The target is the chaperone modulator CbpM from Acinetobacter, and the binder is a 90-residue minibinder.

Target sequence: MKSRIRYYEVTSHTHHDVEVLHHEFSLERFAEICGHQPDWIIQLIEYDILPERAKKHASPTFLQEDIQRARKAYRLQRDFEASLPAVSVMLDLIDEVNILRQKTKHV

Starting binder sequence: MSKKKRRRRRELKEEMEDIHALFQRAQSKLIEFLRAFQEMKKKNKESGESSEEEEELEEEFIAILQEFLKFFKKLRKKWDKLEEELKELN

The predicted pose of the binder on its target:
């Protein structure tokens, strides 16, 4: 059992596309995980809520960290009945407030 | 530490405390603004406001959020400069 797990770990480390922190999701899979339509996820890219990670000639891909940002965007849209342009600004604002909160803790 | 360095360090920390107070006050105002906007959206939903009035409300909302964002970015820039100067005193 243990040696079989180590074998898979070694094999994974020889594949540069497979690291512990690099789970890439397709649009369809990411939308399923978030519980939203693919078209809505595409809009998050259009309004700079999620980064565009598409490589040349490829469909967009998503990371684990994008799940929380998409969920925050939905909650803001729901709670404020705000457009996605407004949600984009709200998310930037929340990011800035969090940075300042962390920086001012040390004074 | 020299007398000059001690005085300057105290001055920098006082400015940083002022920025922190401004941040806290602006954060409170932002929370109050967001709460007021939610209440306004509830009233518009109940009254059946026109699409033109909803778009105008949305544009004003975005504009005010951008003013807050600009203000917080200014505070962060000033904080970073003070923090760097404080590091140089060591």
């Amino acid at each position: 059992m243990k040696s079989r797990i180590r074998y898979y770990e070694v094999t994974s480390h020889t594949h540069h596309d497979v690291e512990v922190l690099h789970h890439e999701f397709s649009l369809e899979r990411f939308a399923e995980i978030c519980g939203h339509q693919p078209d809505w996820i595409i809009q998050l890219i259009e309004y700079d809520i999620l980064p565009e990670r598409a490589k040349k000639h490829a469909s967009p891909t998503f990371l684990q960290e994008d799940i929380q940002r998409a969920r925050k965007a939905y909650r803001l849209q729901r709670d404020f009945e705000a457009s996605l342009p407004a949600v984009s600004v709200m998310l930037d604002l929340i990011d800035e407030v969090n940075i300042l909160r962390q920086k001012t803790k040390h004074v | 530490m020299s007398k000059k360095k001690r005085r300057r360090r105290r001055e920098l920390k006082e400015e940083m405390e002022d920025i922190h107070a401004l941040f806290q006050r602006a954060q409170s105002k932002l929370i109050e603004f967001l709460r007021a906007f939610q209440e306004m959206k509830k009233k518009n939903k109940e009254s059946g406001e026109s699409s033109e009035e909803e778009e105008e409300l949305e544009e004003e909302f975005i504009a005010i959020l951008q003013e807050f964002l600009k203000f917080f970015k200014k505070l962060r820039k000033k904080w970073d400069k003070l923090e760097e100067e404080l590091k140089e005193l060591n």

Everything that follows, structures and outcomes alike, is computed by a structural model: likely, perhaps, but not measured.

## Candidate 1: L34F and F68V

The first candidate makes two swaps, L34F in the binder's helix 1 and F68V in its helix 2. Together they are computed to be unfavorable. In the starting design, L34 packs against target F80 and F68 against target L93. F34 keeps F80 and adds M90, while V68 still touches L93. One possible reason is that valine, being smaller, fills less space there, but the pair can't be separated. The start remains the current lead.

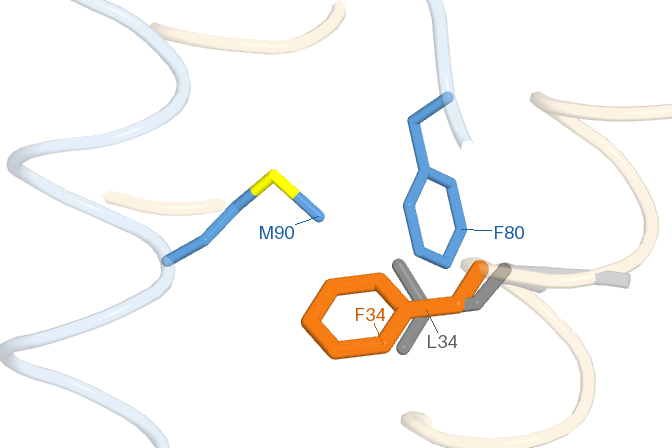
Close-up of L34F with target residues F80 and M90; the old side chain is gray, the new one orange and the target blue. These views use one predicted model apiece and draw its polar contacts as dashes; the discussion ignores those that don't recur across predictions.

## Candidate 2: W79F

Here is a single swap near the end of helix 2, W79F. Predicted binding is essentially unchanged. W79 lies against K103, T104 and V107 of the target, and F79 meets the same three. Presumably a smaller aromatic ring still offers enough nonpolar surface. The swap isn't carried forward.

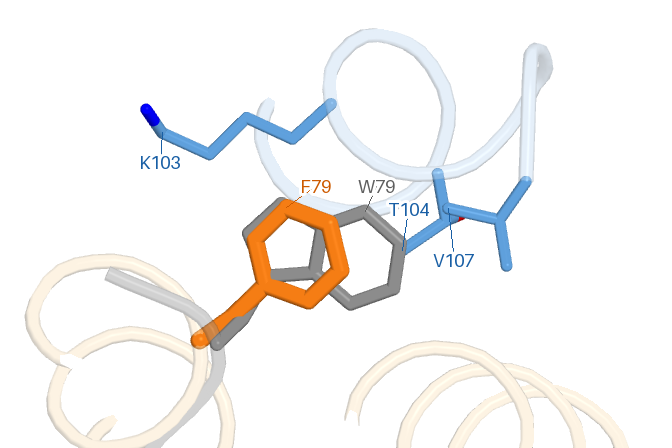
Close-up of W79F beside target residues K103, T104 and V107.

## Candidate 3: Q38N and R76Y

Next come Q38N in helix 1 and R76Y in helix 2. This pair is predicted to diminish binding severely, and the model no longer settles on a pose it trusts. In the current lead, the Q38 side chain hydrogen-bonds to the backbone of target D79 and packs on F80. R76 forms a salt bridge with target E96 and lies along I99, L100 and K103. Tyrosine has no positive charge to offer E96, which may contribute, though N38 could matter as well. The lead stands.

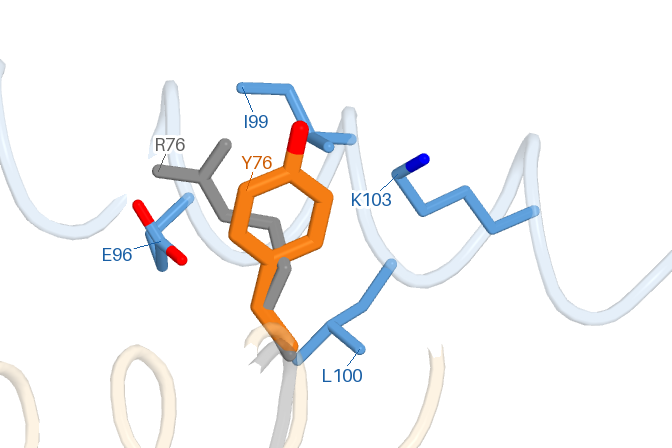
Close-up of R76Y, laid onto the earlier design's pose, with target residues E96, I99, L100 and K103.

## Candidate 4: I62V and D80K

Both swaps are in helix 2: I62V and D80K. Predicted binding is reduced. I62 packs on target P85 and A86; V62 keeps only A86. D80 has a salt bridge with target K103, and K80 has no steady contact at all. R76 also loses its packing on K103. A likely factor is charge, since lysine facing lysine repels where aspartate attracts. Neither swap is kept.

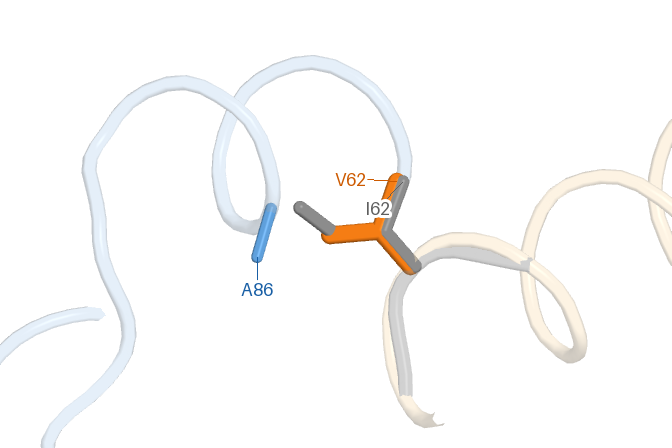
Close-up of I62V with target residue A86, the old binder laid onto the new pose.

## Candidate 5: Q27I and F72R

This candidate pairs Q27I in helix 1 with F72R in helix 2. It is computed to be strongly unfavorable, without a dependable pose. Q27 makes only marginal contact with target V97 and R101, whereas F72 packs on L93, E96, V97 and L100. Putting a charged arginine where phenylalanine meets mostly nonpolar residues is a plausible problem. That leaves I27 untested on its own merits, and the lead unaltered.

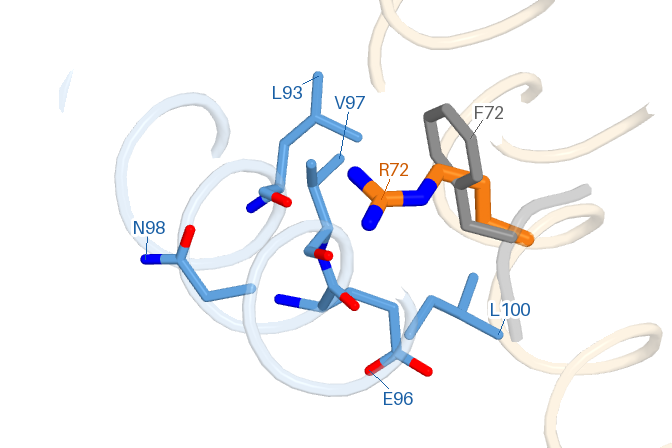
Close-up of F72R, laid onto the earlier design's pose, with target residues L93, E96, V97, N98 and L100.

## Candidate 6: E58I and L75F

Two more helix 2 positions change, E58I and L75F. Predicted binding drops sharply, and again no pose is reliable. The E58 side chain hydrogen-bonds to target S83, both to its backbone and to its side chain. L75 only grazes L100. Isoleucine can't form side-chain hydrogen bonds, so losing those to S83 may hurt, but the larger F75 is not cleared either. The lead holds.

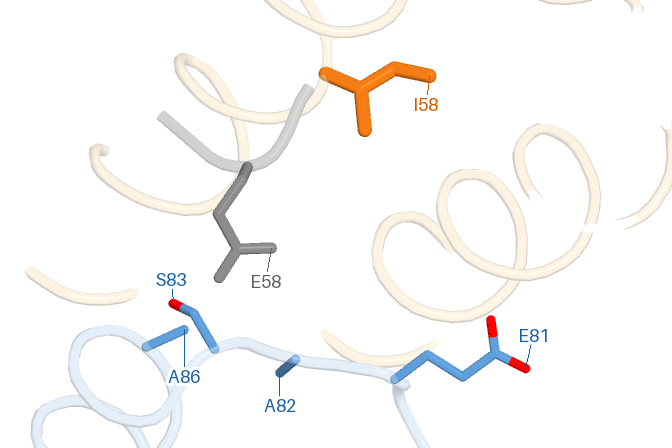
Close-up of E58I, laid onto the earlier design's pose, with target residues E81, A82, S83 and A86.

## Candidate 7: F23R and L69A

The swaps are F23R in helix 1 and L69A in helix 2. The pair is predicted to diminish binding by a wide margin, with no trustworthy pose. F23 packs on target V97, L100 and R101; L69 packs on D92, L93 and E96. Both swaps give up nonpolar surface, and R23 would also bring positive charge toward R101. Which one does more harm is unknown. We stay with the lead.

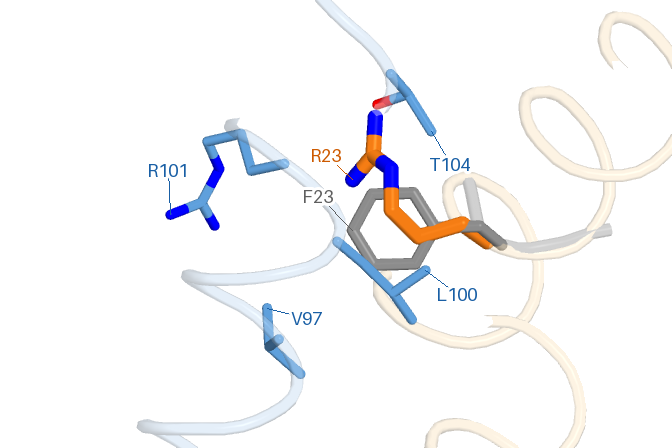
Close-up of F23R, laid onto the earlier design's pose, with target residues V97, L100, R101 and T104.

## Candidate 8: K41F, L69I and R76Y

Three swaps arrive together: K41F in helix 1, then L69I and R76Y in helix 2. The trio is computed to be highly unfavorable, and the pose is lost. The K41 side chain hydrogen-bonds to the backbone of target E81, and R76 pairs with E96. Phenylalanine and tyrosine remove two positive charges that sit near acidic target residues, a reasonable suspect. L69I is a gentler change, but it isn't isolated. Nothing carries over.

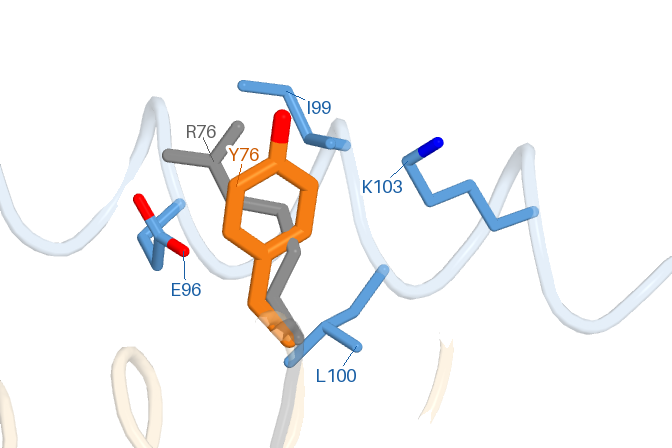
Close-up of R76Y, laid onto the earlier design's pose, with target residues E96, I99, L100 and K103.

## Candidate 9: E58N, Q66K and W79F

All three swaps fall in helix 2: E58N, Q66K and W79F. Predicted binding is about the same. N58 has no steady contact, so the hydrogen bonds to target S83 are gone. K66 still packs on V89, and F79 keeps K103, T104 and V107. Binder E83 gains a salt bridge with target K103, which might offset the loss at S83. The current lead is retained.

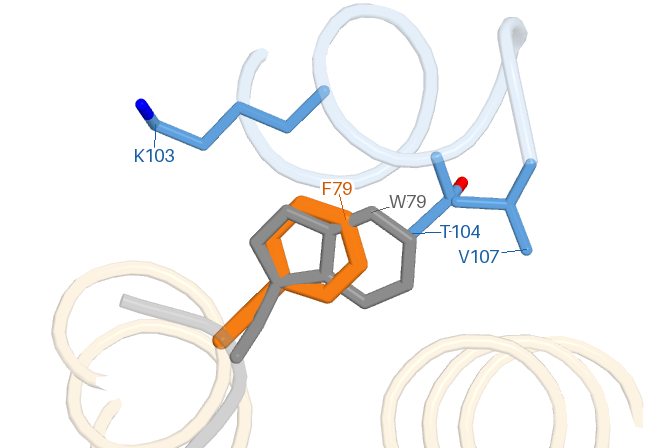
Close-up of W79F with target residues K103, T104 and V107.

## Candidate 10: Q38E, F72L and R76F

This one combines Q38E in helix 1 with F72L and R76F in helix 2. Predicted binding is heavily reduced, with no confident placement on the target. All three original residues are in contact: Q38 with D79 and F80, F72 with L93, E96, V97 and L100, and R76 with E96 and its neighbors. Phenylalanine at 76 can't replace arginine's salt bridge, which may be part of the trouble. The blame stays shared, and the lead stays put.

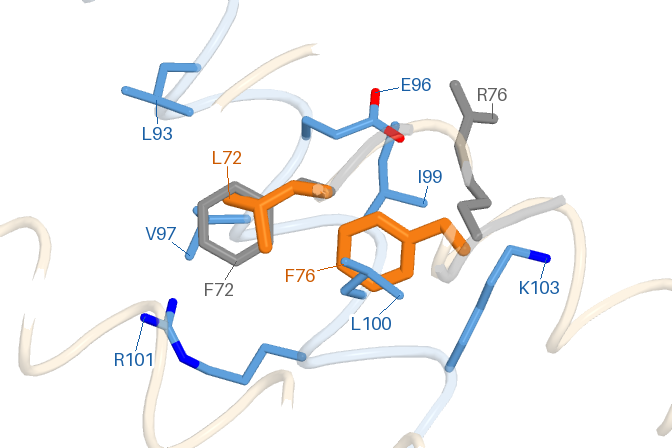
Close-up of F72L and R76F, laid onto the earlier design's pose, with target residues L93, E96, V97, I99, L100, R101 and K103.

## Candidate 11: Q27L

Now a lone swap in helix 1, Q27L. It is predicted to boost binding. Q27 has only slight contact with target V97 and R101, while L27 packs properly on V97. The natural inference is that a nonpolar side chain suits a nonpolar neighbor better than a polar one does. Q27L is carried forward, and this design becomes the current lead.

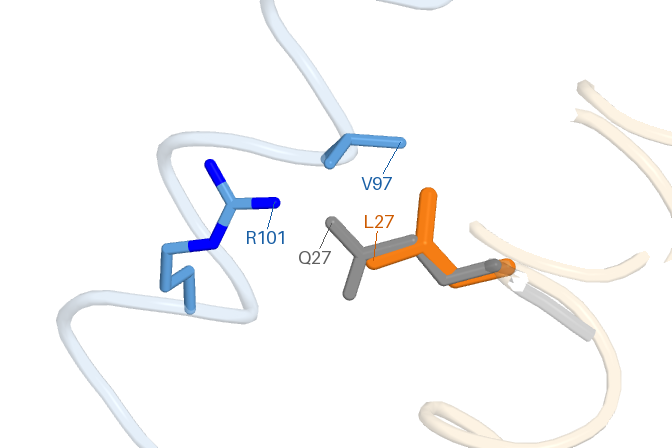
Close-up of Q27L with target residues V97 and R101.

## Candidate 12: W79F

W79F returns, this time on the lead that carries L27. Predicted binding holds level. As before, the tryptophan and the phenylalanine both pack on target K103, T104 and V107, so the two aromatics again look interchangeable. W79 stays in the lead.

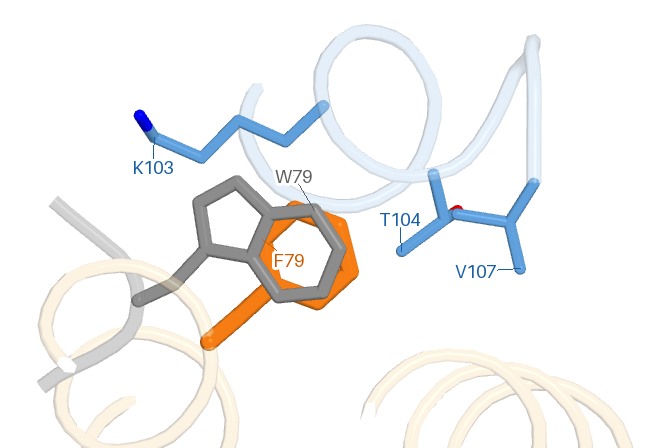
Close-up of W79F in the L27 background, with target residues K103, T104 and V107.

## Candidate 13: K41Q, K45Y and L69Q

The swaps are K41Q and K45Y in helix 1 and L69Q in helix 2. As a set they are computed to be deeply unfavorable. Q41 keeps the hydrogen bond to the backbone of target E81, but Y45 loses the salt bridge to E81. Q69 merely brushes V89, D92 and L93. Contacts from E58, L65 and R76 thin out too. Polar glutamine is probably a poor stand-in for leucine at 69, though not the only suspect. The lead survives.

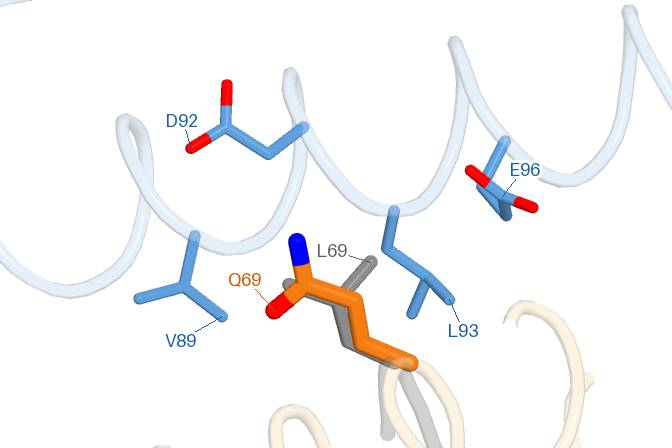
Close-up of L69Q with target residues V89, D92, L93 and E96.

## Candidate 14: L69E and K73R

Two helix 2 swaps, L69E and K73R, come as a pair. Predicted binding is reduced. R73 packs on target E96 as K73 does, and adds a salt bridge with it. E69, however, gives up leucine's packing and places a negative charge close to target D92. That repulsion is the likelier cause, outweighing the new salt bridge. Neither swap is adopted.

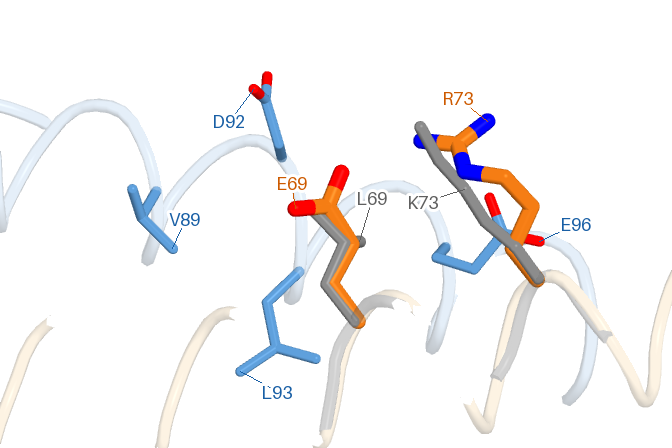
Close-up of L69E and K73R with target residues V89, D92, L93 and E96.

## Candidate 15: L34A

L34A is a single swap in helix 1. It is predicted to diminish binding. A34 still touches target F80, but alanine is much smaller than leucine and probably covers less of that ring. F68, over in helix 2, also loses its packing on L93. The lead keeps its leucine.

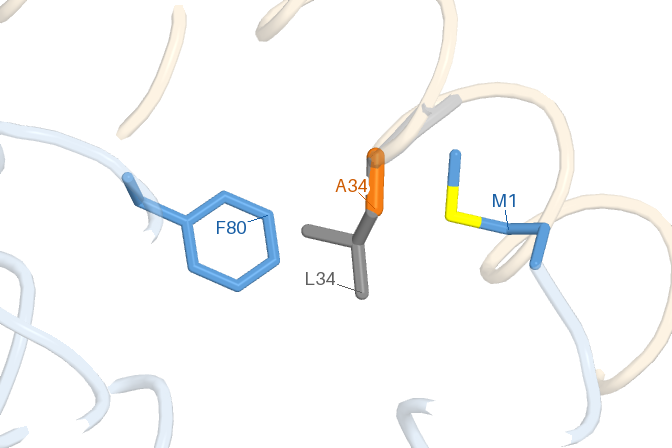
Close-up of L34A with target residues M1 and F80, the old binder laid onto the new pose.

## Candidate 16: H20A, Q38R and E49A

This candidate brings H20A and Q38R in helix 1 and E49A in the binder's loop. Together they are computed to be favorable. Yet the listed contacts don't change: A20 packs on target T104 and V107 as H20 does, R38 keeps both the hydrogen bond to D79's backbone and the packing on F80, and position 49 touches nothing steadily. The contacts therefore don't explain the gain, and no single swap earns the credit. All three enter the new current lead.

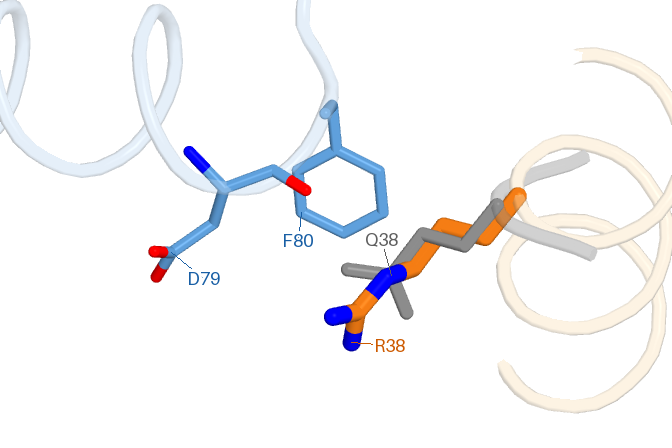
Close-up of Q38R with target residues D79 and F80.

## Candidate 17: F23V, R38S and E58N

Helix 1 takes F23V and R38S, and helix 2 takes E58N. Predicted binding falls a long way. V23 retains only target L100, losing V97 and R101. S38 barely reaches F80, and N58 drops the hydrogen bonds to S83. F37 also loses F80. The shared theme may be size, as each new side chain is smaller than the one it replaces. The lead is untouched.

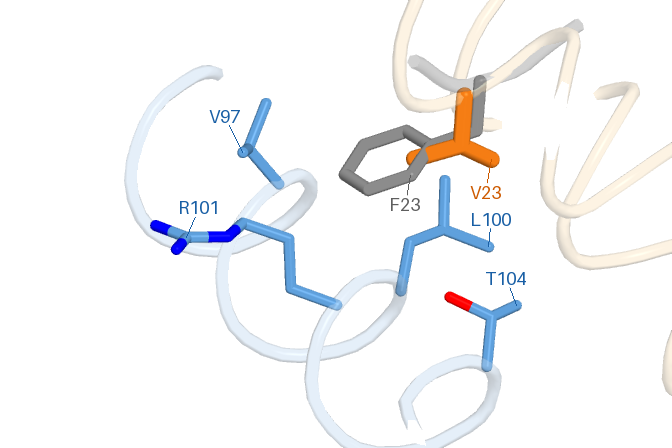
Close-up of F23V with target residues V97, L100, R101 and T104.

## Candidate 18: Q66K and K73R

Both swaps sit in helix 2: Q66K and K73R. Predicted binding is improved. K66 packs on target V89 just as Q66 does, while R73 keeps its packing on E96 and gains a salt bridge with it. That added charge pairing is a sensible explanation, though the two swaps aren't separated. Both are carried forward.

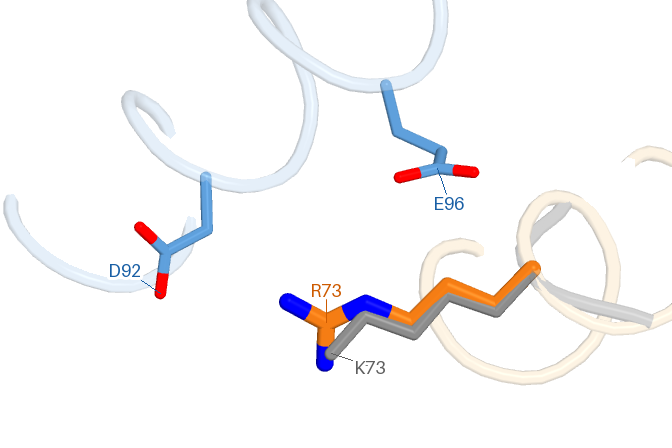
Close-up of K73R with target residues D92 and E96.

## The final design

This last lead is the best design overall, and its predicted binding is far better than the start's. It carries H20A, Q27L, Q38R, E49A, Q66K and K73R.

Final binder sequence: MSKKKRRRRRELKEEMEDIAALFQRALSKLIEFLRAFREMKKKNKESGASSEEEEELEEEFIAILKEFLKFFRKLRKKWDKLEEELKELN

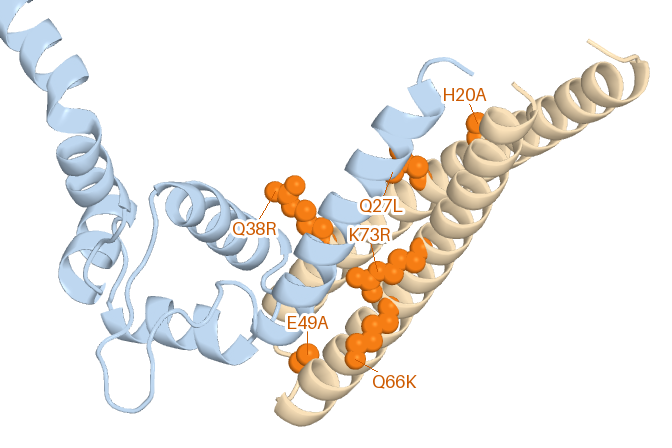
The whole final complex, target in pale blue and binder in pale orange, with the side chains that differ from the start as orange spheres.

## What this target wants from a binder

The predictions favor a nonpolar stripe along both binder helices, facing target F80, L93, V97 and L100. On helix 1, position 27 gives the clearest lesson: leucine beats glutamine by itself. Position 34 wants leucine rather than alanine, also shown alone. F23 and F72 look worth keeping, since every candidate that replaces them fares much worse, though always with other swaps. The same doubt applies to L69, where alanine, isoleucine, glutamine and glutamate all appear in losing combinations. At 79, either large aromatic serves.

Around that stripe, charge should complement the target. Positive side chains suit E81 and E96: K41, K45, R73 and R76 fill those roles, with R73 supported only as part of a pair. Near K103, a negative residue such as D80 seems the better choice. R38 belongs to a favorable trio, but its own share is unknown. E58 bonds to S83, yet one candidate loses those bonds at no net predicted cost, so its importance is uncertain.

What to avoid, on these predictions, is negative charge near D92, positive charge near K103, and small or polar replacements where the nonpolar stripe meets the target.